Designing a minibinder against a cell wall hydrolase

An arginine stands out on one helix of this target, a cell wall hydrolase. Its side chain offers a partner both a charged tip and a greasy stem, and an isoleucine and a leucine follow it along the same helical face.

The target sequence is: MSVTSLIAGTLMLATSAEATLISNPDIFCLSHAIYWETRGVEAQGASMVGEVVLNRVEHEEFPNTVCDVVNQPWQFAASSAMGAPIIEPQAFDDSVRVAIDTYLSGDPDNDALFFINSSVGMPNWARTLQVVGRYGDHVFLTFRDQ

The starting binder, 63 residues in three helices, is: MTSFEKRMAKLTPEERAHKLREILIQFEIYANDPELSEESREYWRKIAEKVRKLLEEVEKEMQ

The predicted pose of the binder on its target:
Amino acid sequence: MSVTSLIAGTLMLATSAEATLISNPDIFCLSHAIYWETRGVEAQGASMVGEVVLNRVEHEEFPNTVCDVVNQPWQFAASSAMGAPIIEPQAFDDSVRVAIDTYLSGDPDNDALFFINSSVGMPNWARTLQVVGRYGDHVFLTFRDQ
Amino acid sequence: MTSFEKRMAKLTPEERAHKLREILIQFEIYANDPELSEESREYWRKIAEKVRKLLEEVEKEMQ
């Protein structure tokens, strides 16, 4: 059993995806953030989840790589789910396409840094933020201008 | 300019070209993957072309 059976099991689940991971971790981690939060459903909301990740990378209060942002504990569903198998391949494909479009384009005027599920109610920490939009099942927010 | 362009502006032209070439290789692998549907392969061909155009612009900067 060489270096490769469990690593190759991980690599084999992702033989093409392992090549993608090695070559572009930003798209890999962004795709997972979108997938686990939205399943790629409601493209505007899915795109905005991706925008939050990318905006955080550019903001000094957050880590400065896509994967470090996505893996922050308690911030994204992907942080606890990253190693889990993808059981909805079409939803993952949809999430990858949204991730790539967001990554290569993105709205420069979008400053969203947070989101909440709109069905859960406004938590106290979000009351100090300003809402920038509502898309799909999510409300998106940023820091207030003071 | 796009959020992408803002992030890429932090890199040297050489670093931008390297990143775009790696992305292009990935997309071309998917564009030619026989296990994907033809609809999927066509998507990957289109997105690879977008990346190729971006790479060409960077290569002009490098002379």
């Amino acid at each position: 059993m060489s270096v490769t059976s469990l690593i190759a099991g991980t690599l084999m689940l992702a033989t093409s995806a392992e090549a993608t991971l090695i070559s572009n971790p930003d798209i890999f981690c962004l795709s997972h953030a979108i997938y686990w939060e939205t399943r790629g459903v409601e493209a505007q909301g899915a795109s905005m989840v991706g925008e939050v990740v990318l905006n955080r990378v550019e903001h000094e209060e957050f880590p400065n790589t896509v994967c470090d942002v996505v893996n922050q504990p308690w911030q994204f569903a992907a942080s606890s789910a990253m190693g889990a198998p993808i059981i909805e391949p079409q939803a993952f494909d949809d999430s990858v396409r949204v991730a790539i479009d967001t990554y290569l384009s993105g709205d420069p005027d979008n400053d969203a840094l947070f989101f909440i599920n709109s069905s859960v109610g406004m938590p106290n920490w979000a009351r100090t933020l300003q809402v920038v939009g509502r898309y799909g099942d999510h409300v998106f927010l940023t820091f207030r201008d003071q | 300019m796009t959020s992408f362009e803002k992030r890429m502006a932090k890199l040297t032209p050489e670093e931008r070209a390297h990143k775009l070439r790696e992305i292009l290789i990935q997309f071309e692998i998917y564009a030619n993957d026989p296990e994907l549907s033809e609809e999927s392969r066509e998507y990957w061909r289109k997105i690879a072309e977008k990346v190729r155009k971006l790479l060409e612009e960077v290569e002009k900067e490098m002379q």

At the outset, the binder's third helix lies against that arginine, R97, and target I100 and L104. Its second helix reaches target T20 and S23, while its first sits by target E58 and Y103. Each step makes one or more replacements in the incumbent, the best design so far. All structures and outcomes here come from computation, and none has been measured.

What, is the predicted binding consequence of Y43F? Decline, and a large one. Binder Y43, in the third helix, rests against target R97. With only its hydroxyl removed, the binder can no longer be placed reliably on the target, a loss that the old contact does not explain.

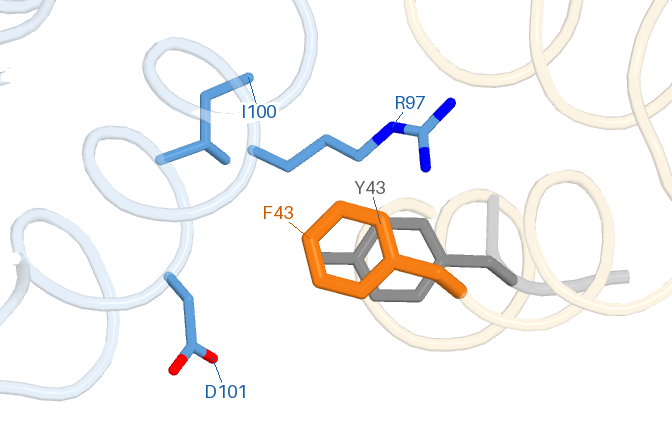
Y43F is shown with the old side chain in gray, the new one in orange, and target R97, I100 and D101 in blue. Here and below, any dashes link polar atoms that lie close in one sampled model; the text follows the consensus of the predictions, so the two can differ.

Would you expect T2V+E22D+Y43F to destabilise the complex? Yes, it is predicted to be far less stable. In the incumbent, T2 in the opening loop meets target S105, E22 in the second helix grazes target S23, and Y43 lies against target R97. The variant has no dependable pose. Since Y43F is already damaging alone, the other replacements cannot be judged.

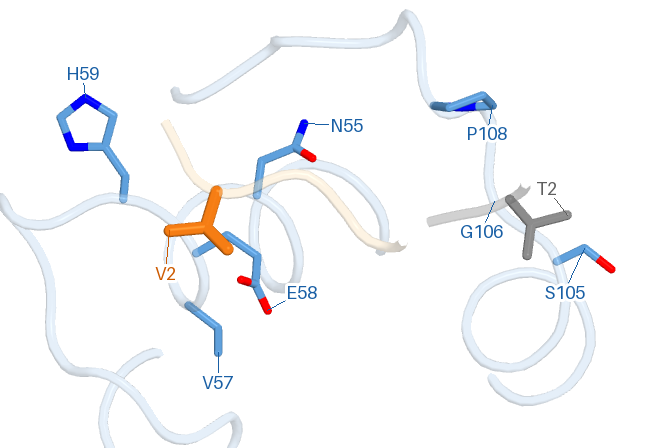
T2V is laid onto the earlier design's pose, near target E58, S105, G106 and P108.

In which direction does I23L push binding? Downward, in the prediction. Binder I23, in the second helix, only brushes target N24 and Y103. Leucine is the same size but branches farther from the backbone, and with it the binder's placement becomes uncertain. Such faint contacts offer little explanation.

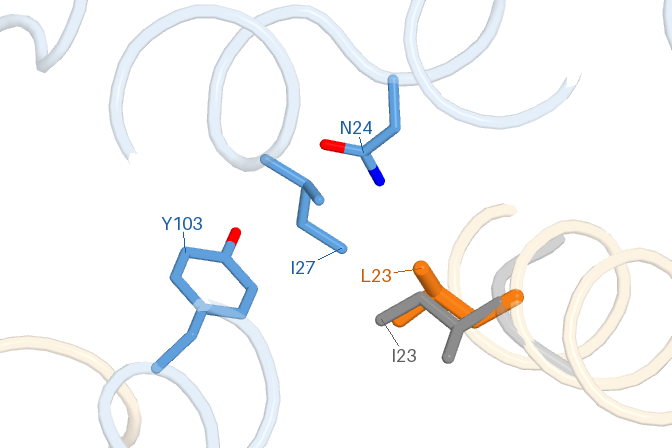
I23L appears beside target N24, I27 and Y103.

Which way does affinity for the target move with I47F? Predicted affinity moves downward. Binder I47, in the third helix, nestles against target I100 and L104, whereas the variant finds no clear pose. Phenylalanine is also hydrophobic, so the trouble may be fitting a larger, rigid ring against this patch.

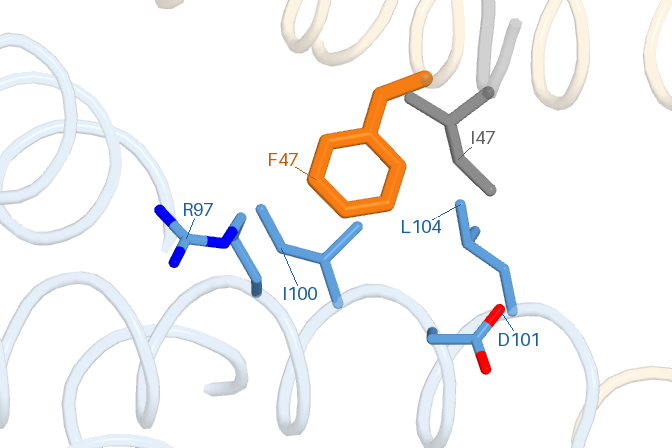
I47F is drawn with target R97, I100, D101 and L104.

Would E22K make the binder better? Probably not; it looks far worse in the prediction. Binder E22 has only a glancing contact with target S23, yet reversing its charge leaves no trustworthy arrangement of the complex. The contacts do not account for so large an effect, and the starting design remains the incumbent.

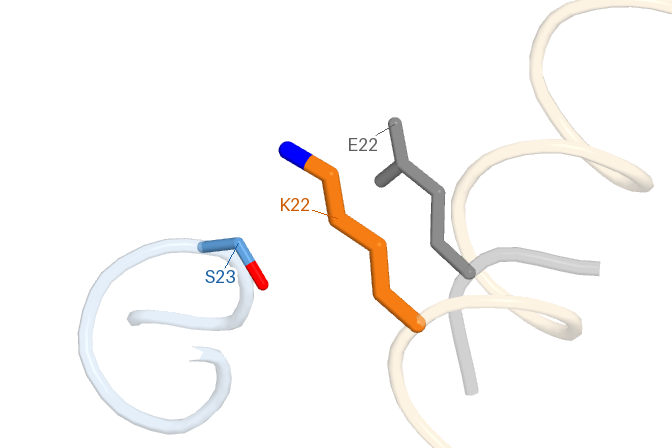
E22K is shown next to target S23.

What is the binding outcome of I23L+Q26L+Y43F? A predicted improvement, and this becomes the incumbent. Binder Q26, in the second helix, hydrogen bonds to target S23 and the backbone of A19; L26 instead lies against target T20 and L21. Binder L23 skims target N24 and L104, and F43 stays on target R97.

The pose shifts, bringing binder F27 onto target L104, binder I29 onto target T20 and binder W44 onto target R97. That arginine loses its salt bridge to binder E39 and its hydrogen bond to binder S40. Hydrophobic packing plausibly outweighs the lost polar bonds. I23L and Y43F each hurt alone, but Q26L is not tried alone, so the credit belongs to the combination.

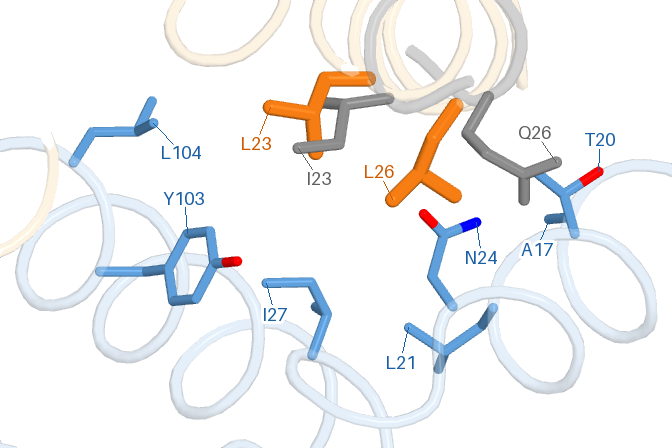
Q26L and I23L are shown among target T20, L21, N24, Y103 and L104.

What verdict describes the predicted effect of S3F on binding? Improvement, and it is carried forward. Binder S3, at the start of the first helix, makes a backbone hydrogen bond with target G106. F3 instead settles against target L54, V57, E58 and Y103. Covering this largely nonpolar patch probably repays the loss of binder R7's hydrogen bond to the target Y103 backbone and binder K10's salt bridge with target E58.

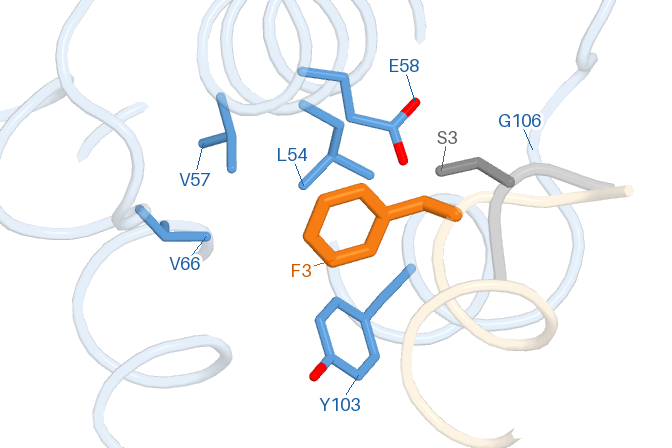
S3F is drawn with target L54, V57, E58, Y103 and G106.

Would you expect T2V+F3Y+L36P to destabilise the complex? Yes, a large loss of stability is predicted. Binder V2 keeps target S105 and adds G106, and Y3 has the same partners as F3. In the loop before the third helix, P36 gives up the leucine's contact with target D93. Binder S40 also loses its bond to target D93, though binder R7 and K10 gain salt bridges with target E58. Proline may distort the loop, but this step cannot single it out.

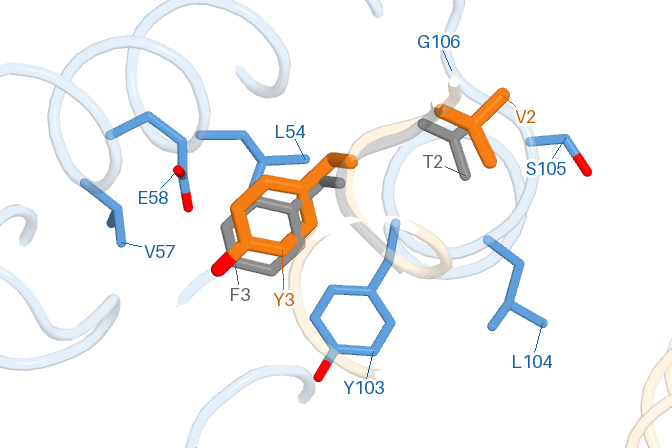
F3Y and T2V appear with target L54, V57, E58, Y103, S105 and G106.

In which direction does E22H push binding? Sharply downward, as modelled. Binder E22 has no lasting target contact in the incumbent, yet with histidine the binder's position is unresolved. Every variant lacking this glutamate has fared badly, which suggests an indirect role that the contacts do not reveal.

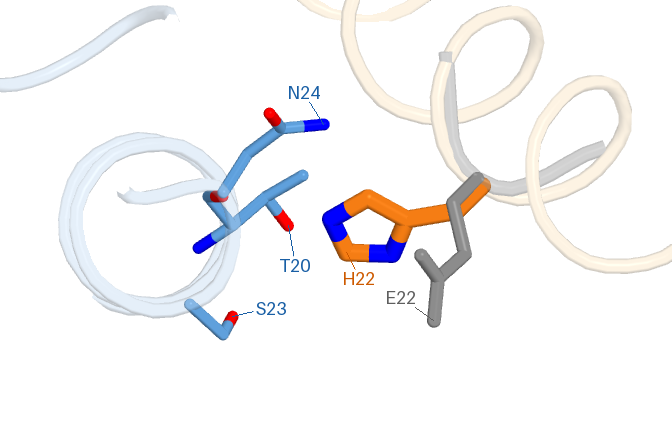
E22H is laid onto the earlier design's pose, near target T20, S23 and N24.

Which way does affinity move with D33S? Nowhere; predicted affinity stays about where it is. Neither aspartate nor serine at this binder loop position keeps in touch with the target, which probably explains the indifference. The incumbent retains D33.

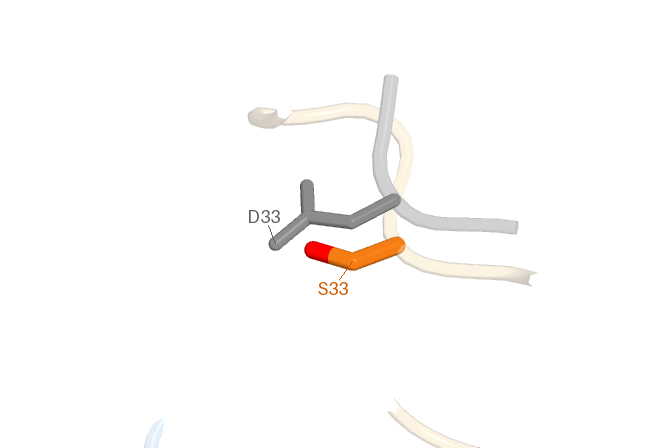
D33S is shown with no target residue close enough to be drawn.

Would I29R make the binder better? Probably not; its computed binding looks far worse. Binder I29, in the second helix, sits against target A17, while arginine finds no stable partner. An alanine's methyl group likely suits a compact hydrophobic neighbour better than a long, charged one.

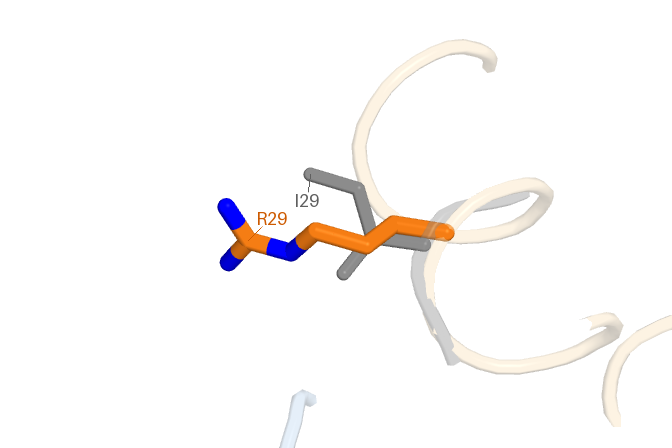
I29R is shown with the old binder laid onto the new pose and no target residue near enough to draw.

What is the binding outcome of M1V+S37K+W44K? A large predicted reduction. Binder V1, like M1, only grazes target P108, and loop residue K37 leans more fully on target Q90 than serine does. In the third helix, W44 covers target V96, R97 and I100; K44 keeps I100 and forms a salt bridge with target D93. Binder I29 also leaves target A17. Losing the broad ring may cost more than the salt bridge returns, though the replacements are not separated.

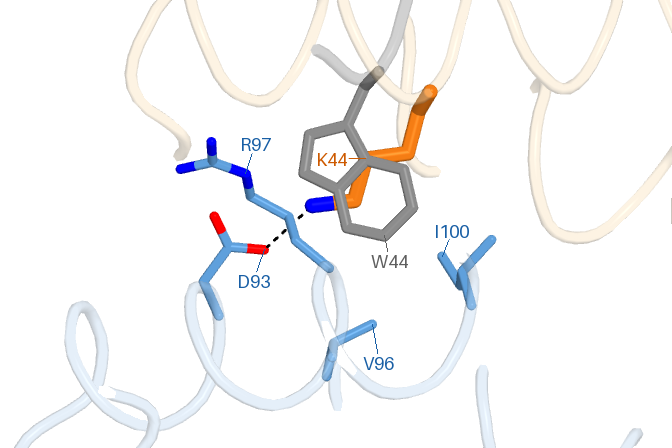
W44K is drawn with target D93, V96, R97 and I100.

What does F3I do to predicted binding? Decline, and a steep one. The ring of binder F3 lies among target L54, V57, E58 and Y103, but with isoleucine the binder has no settled placement. Hydrophobicity is apparently not enough here, and a side chain that branches close to the backbone may be the wrong shape.

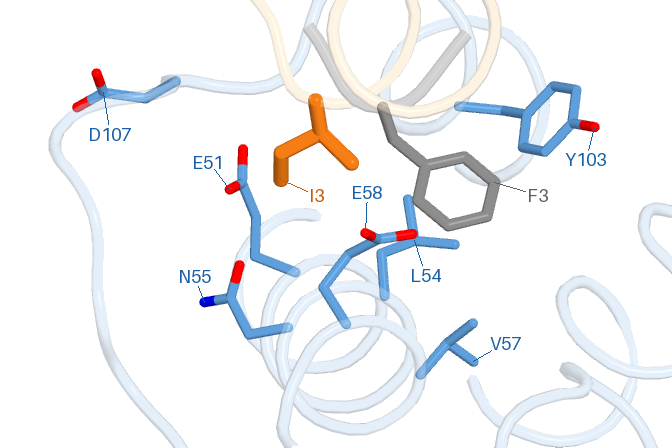
F3I appears among target L54, V57, E58 and Y103.

Would you expect F4Y+L26V+Y30E to destabilise the complex? Yes, the modelled complex is likely destabilised. Binder Y4, in the first helix, keeps target Y103 and L104. The shorter V26 trades target T20 and L21 for A17, and E30, in the second helix, keeps target A17 but loses the tyrosine's contact with V96. The pose shifts, and binder K50 gains a salt bridge with target D101 while binder I29 and S40 lose contacts. Thinner packing along the second helix is a plausible cause, with no single replacement isolated.

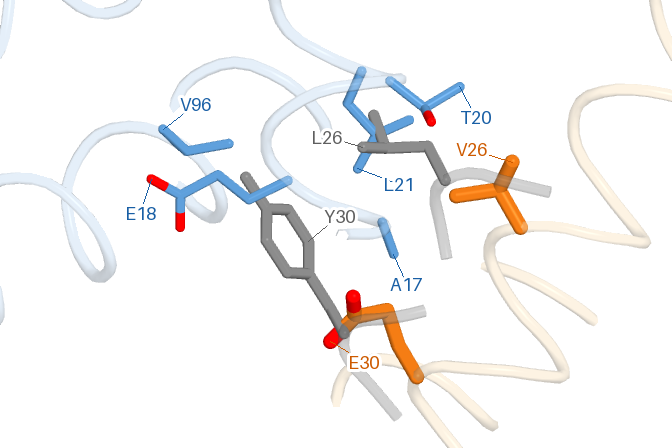
L26V and Y30E are shown with target A17, T20, L21 and V96.

In which direction does S40Q push binding? Far downward, by prediction. Binder S40, in the third helix, hydrogen bonds to target D93 and R97 and tucks against the arginine. Glutamine makes only fleeting contact with them and with target Q90 and D94. It is polar too, but probably too long to form the same bonds at such close range.

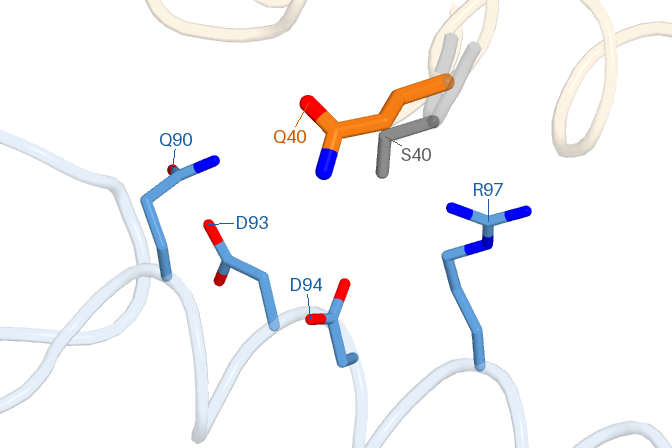
S40Q is drawn beside target Q90, D93, D94 and R97.

Which way does affinity move with W44Y? Upward, in the prediction, and the variant becomes the incumbent. Binder Y44 gives up the tryptophan's contact with target V96, keeps R97 and I100, and adds a hydrogen bond to target D93. Binder L26 also gains target N24. Tyrosine seems to suit this mixed surface, offering a ring to the nonpolar atoms and a hydroxyl to the aspartate.

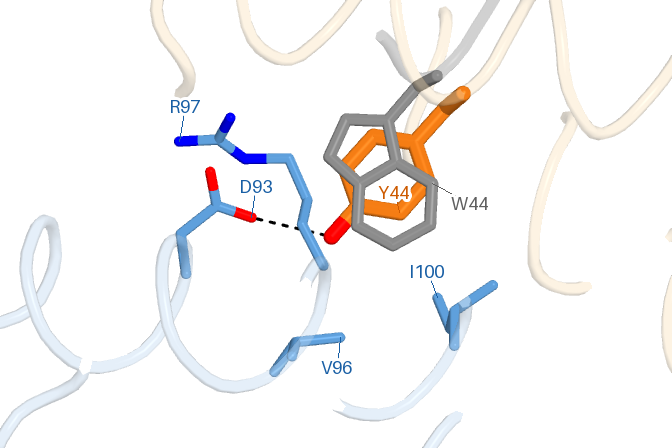
W44Y appears with target D93, V96, R97 and I100.

Would F3H+L26I+F27N make the binder better? Probably not; predicted binding looks unchanged, and the incumbent stays. Binder H3 keeps target L54 but moves toward G106 and P108, hydrogen bonding to target E51, N55 and the G106 backbone. Binder I26 exchanges target L21 for I27. Next to it, binder N27 hardly reaches target I100, where phenylalanine covers both I100 and L104. New polar bonds may offset the lost packing.

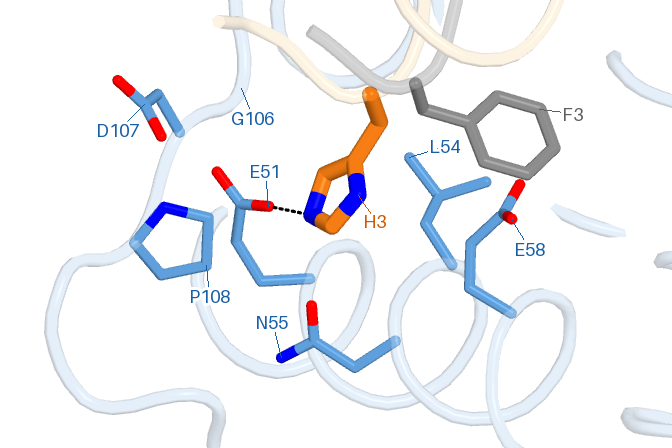
F3H is shown among target E51, L54, N55, G106 and P108.

What is the binding outcome of R7K+I29F+L36N? A large reduction is predicted. Binder K7, in the first helix, preserves the arginine's salt bridge with target D26. The bulkier F29 moves from target A17 and T20 to S16 and A17, and N36 retains only a trace of the leucine's contact with target D93. Binder Y44 also loses its hydrogen bond to D93. Loosening around that aspartate may matter, but the blame cannot be divided.

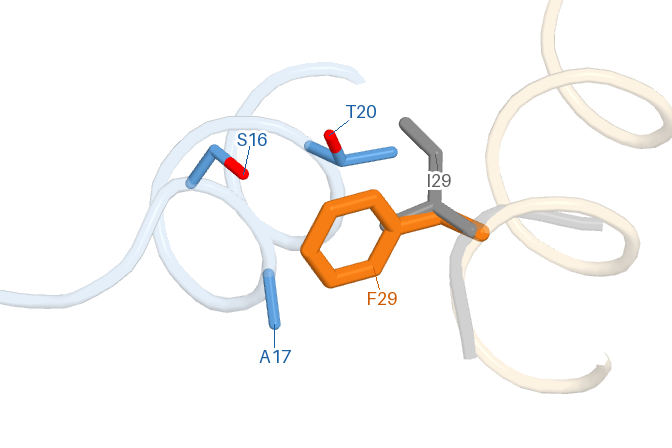
I29F is drawn with target S16, A17 and T20.

What, is the predicted binding consequence of K19E? None. Binder K19, in the second helix, only brushes target N24 and Y103, and glutamate makes no persistent contact, while binder R7 gains a hydrogen bond to target Y103. This peripheral position seems to tolerate either charge, and K19 is retained.

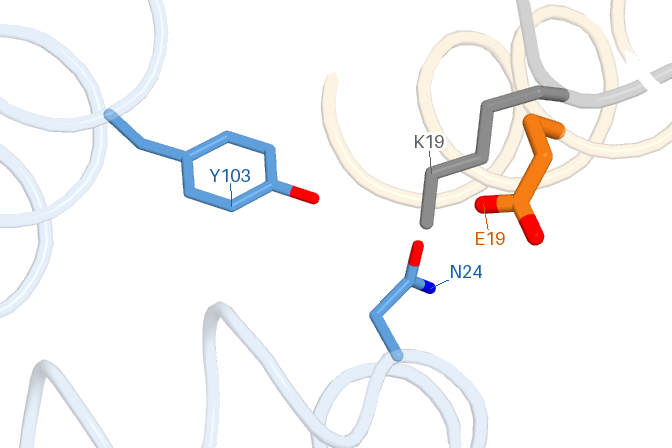
K19E appears near target N24 and Y103.

The best design overall carries S3F+I23L+Q26L+Y43F+W44Y. Its interface is modelled with confidence, and it is predicted to bind far better than the start.

Its sequence is: MTFFEKRMAKLTPEERAHKLRELLILFEIYANDPELSEESREFYRKIAEKVRKLLEEVEKEMQ

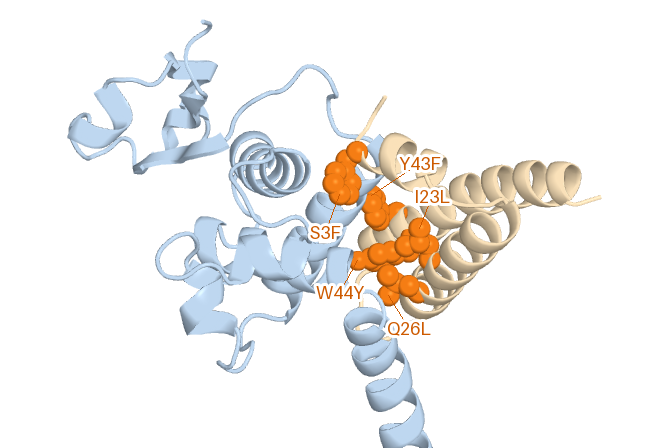
The whole final complex shows the target in pale blue and the binder in pale orange, with side chains that differ from the start as orange spheres.

The predictions favor a binder that covers the target's nonpolar patches and adds well-placed polar bonds. At binder position 3 they favor a flat ring, with phenylalanine against target L54, V57, E58 and Y103 and binder F4 alongside; histidine is tolerated in one combination. On the second helix they favor hydrophobic L26 and I29 against the target stretch from A17 to N24, with binder F27 on target I100 and L104. Around target D93 and R97, they favor a small hydrogen-bonding serine at binder position 40 and tyrosine at 44, supported by binder L36, F43 and I47.

The predictions argue against isoleucine at binder position 3, arginine at 29, glutamine at 40, phenylalanine at 47, and replacing E22, even though it has no firm target contact. They also favor keeping binder L23, L26 and F43 as a set, since replacements that lower predicted binding alone can belong to a combination that raises it.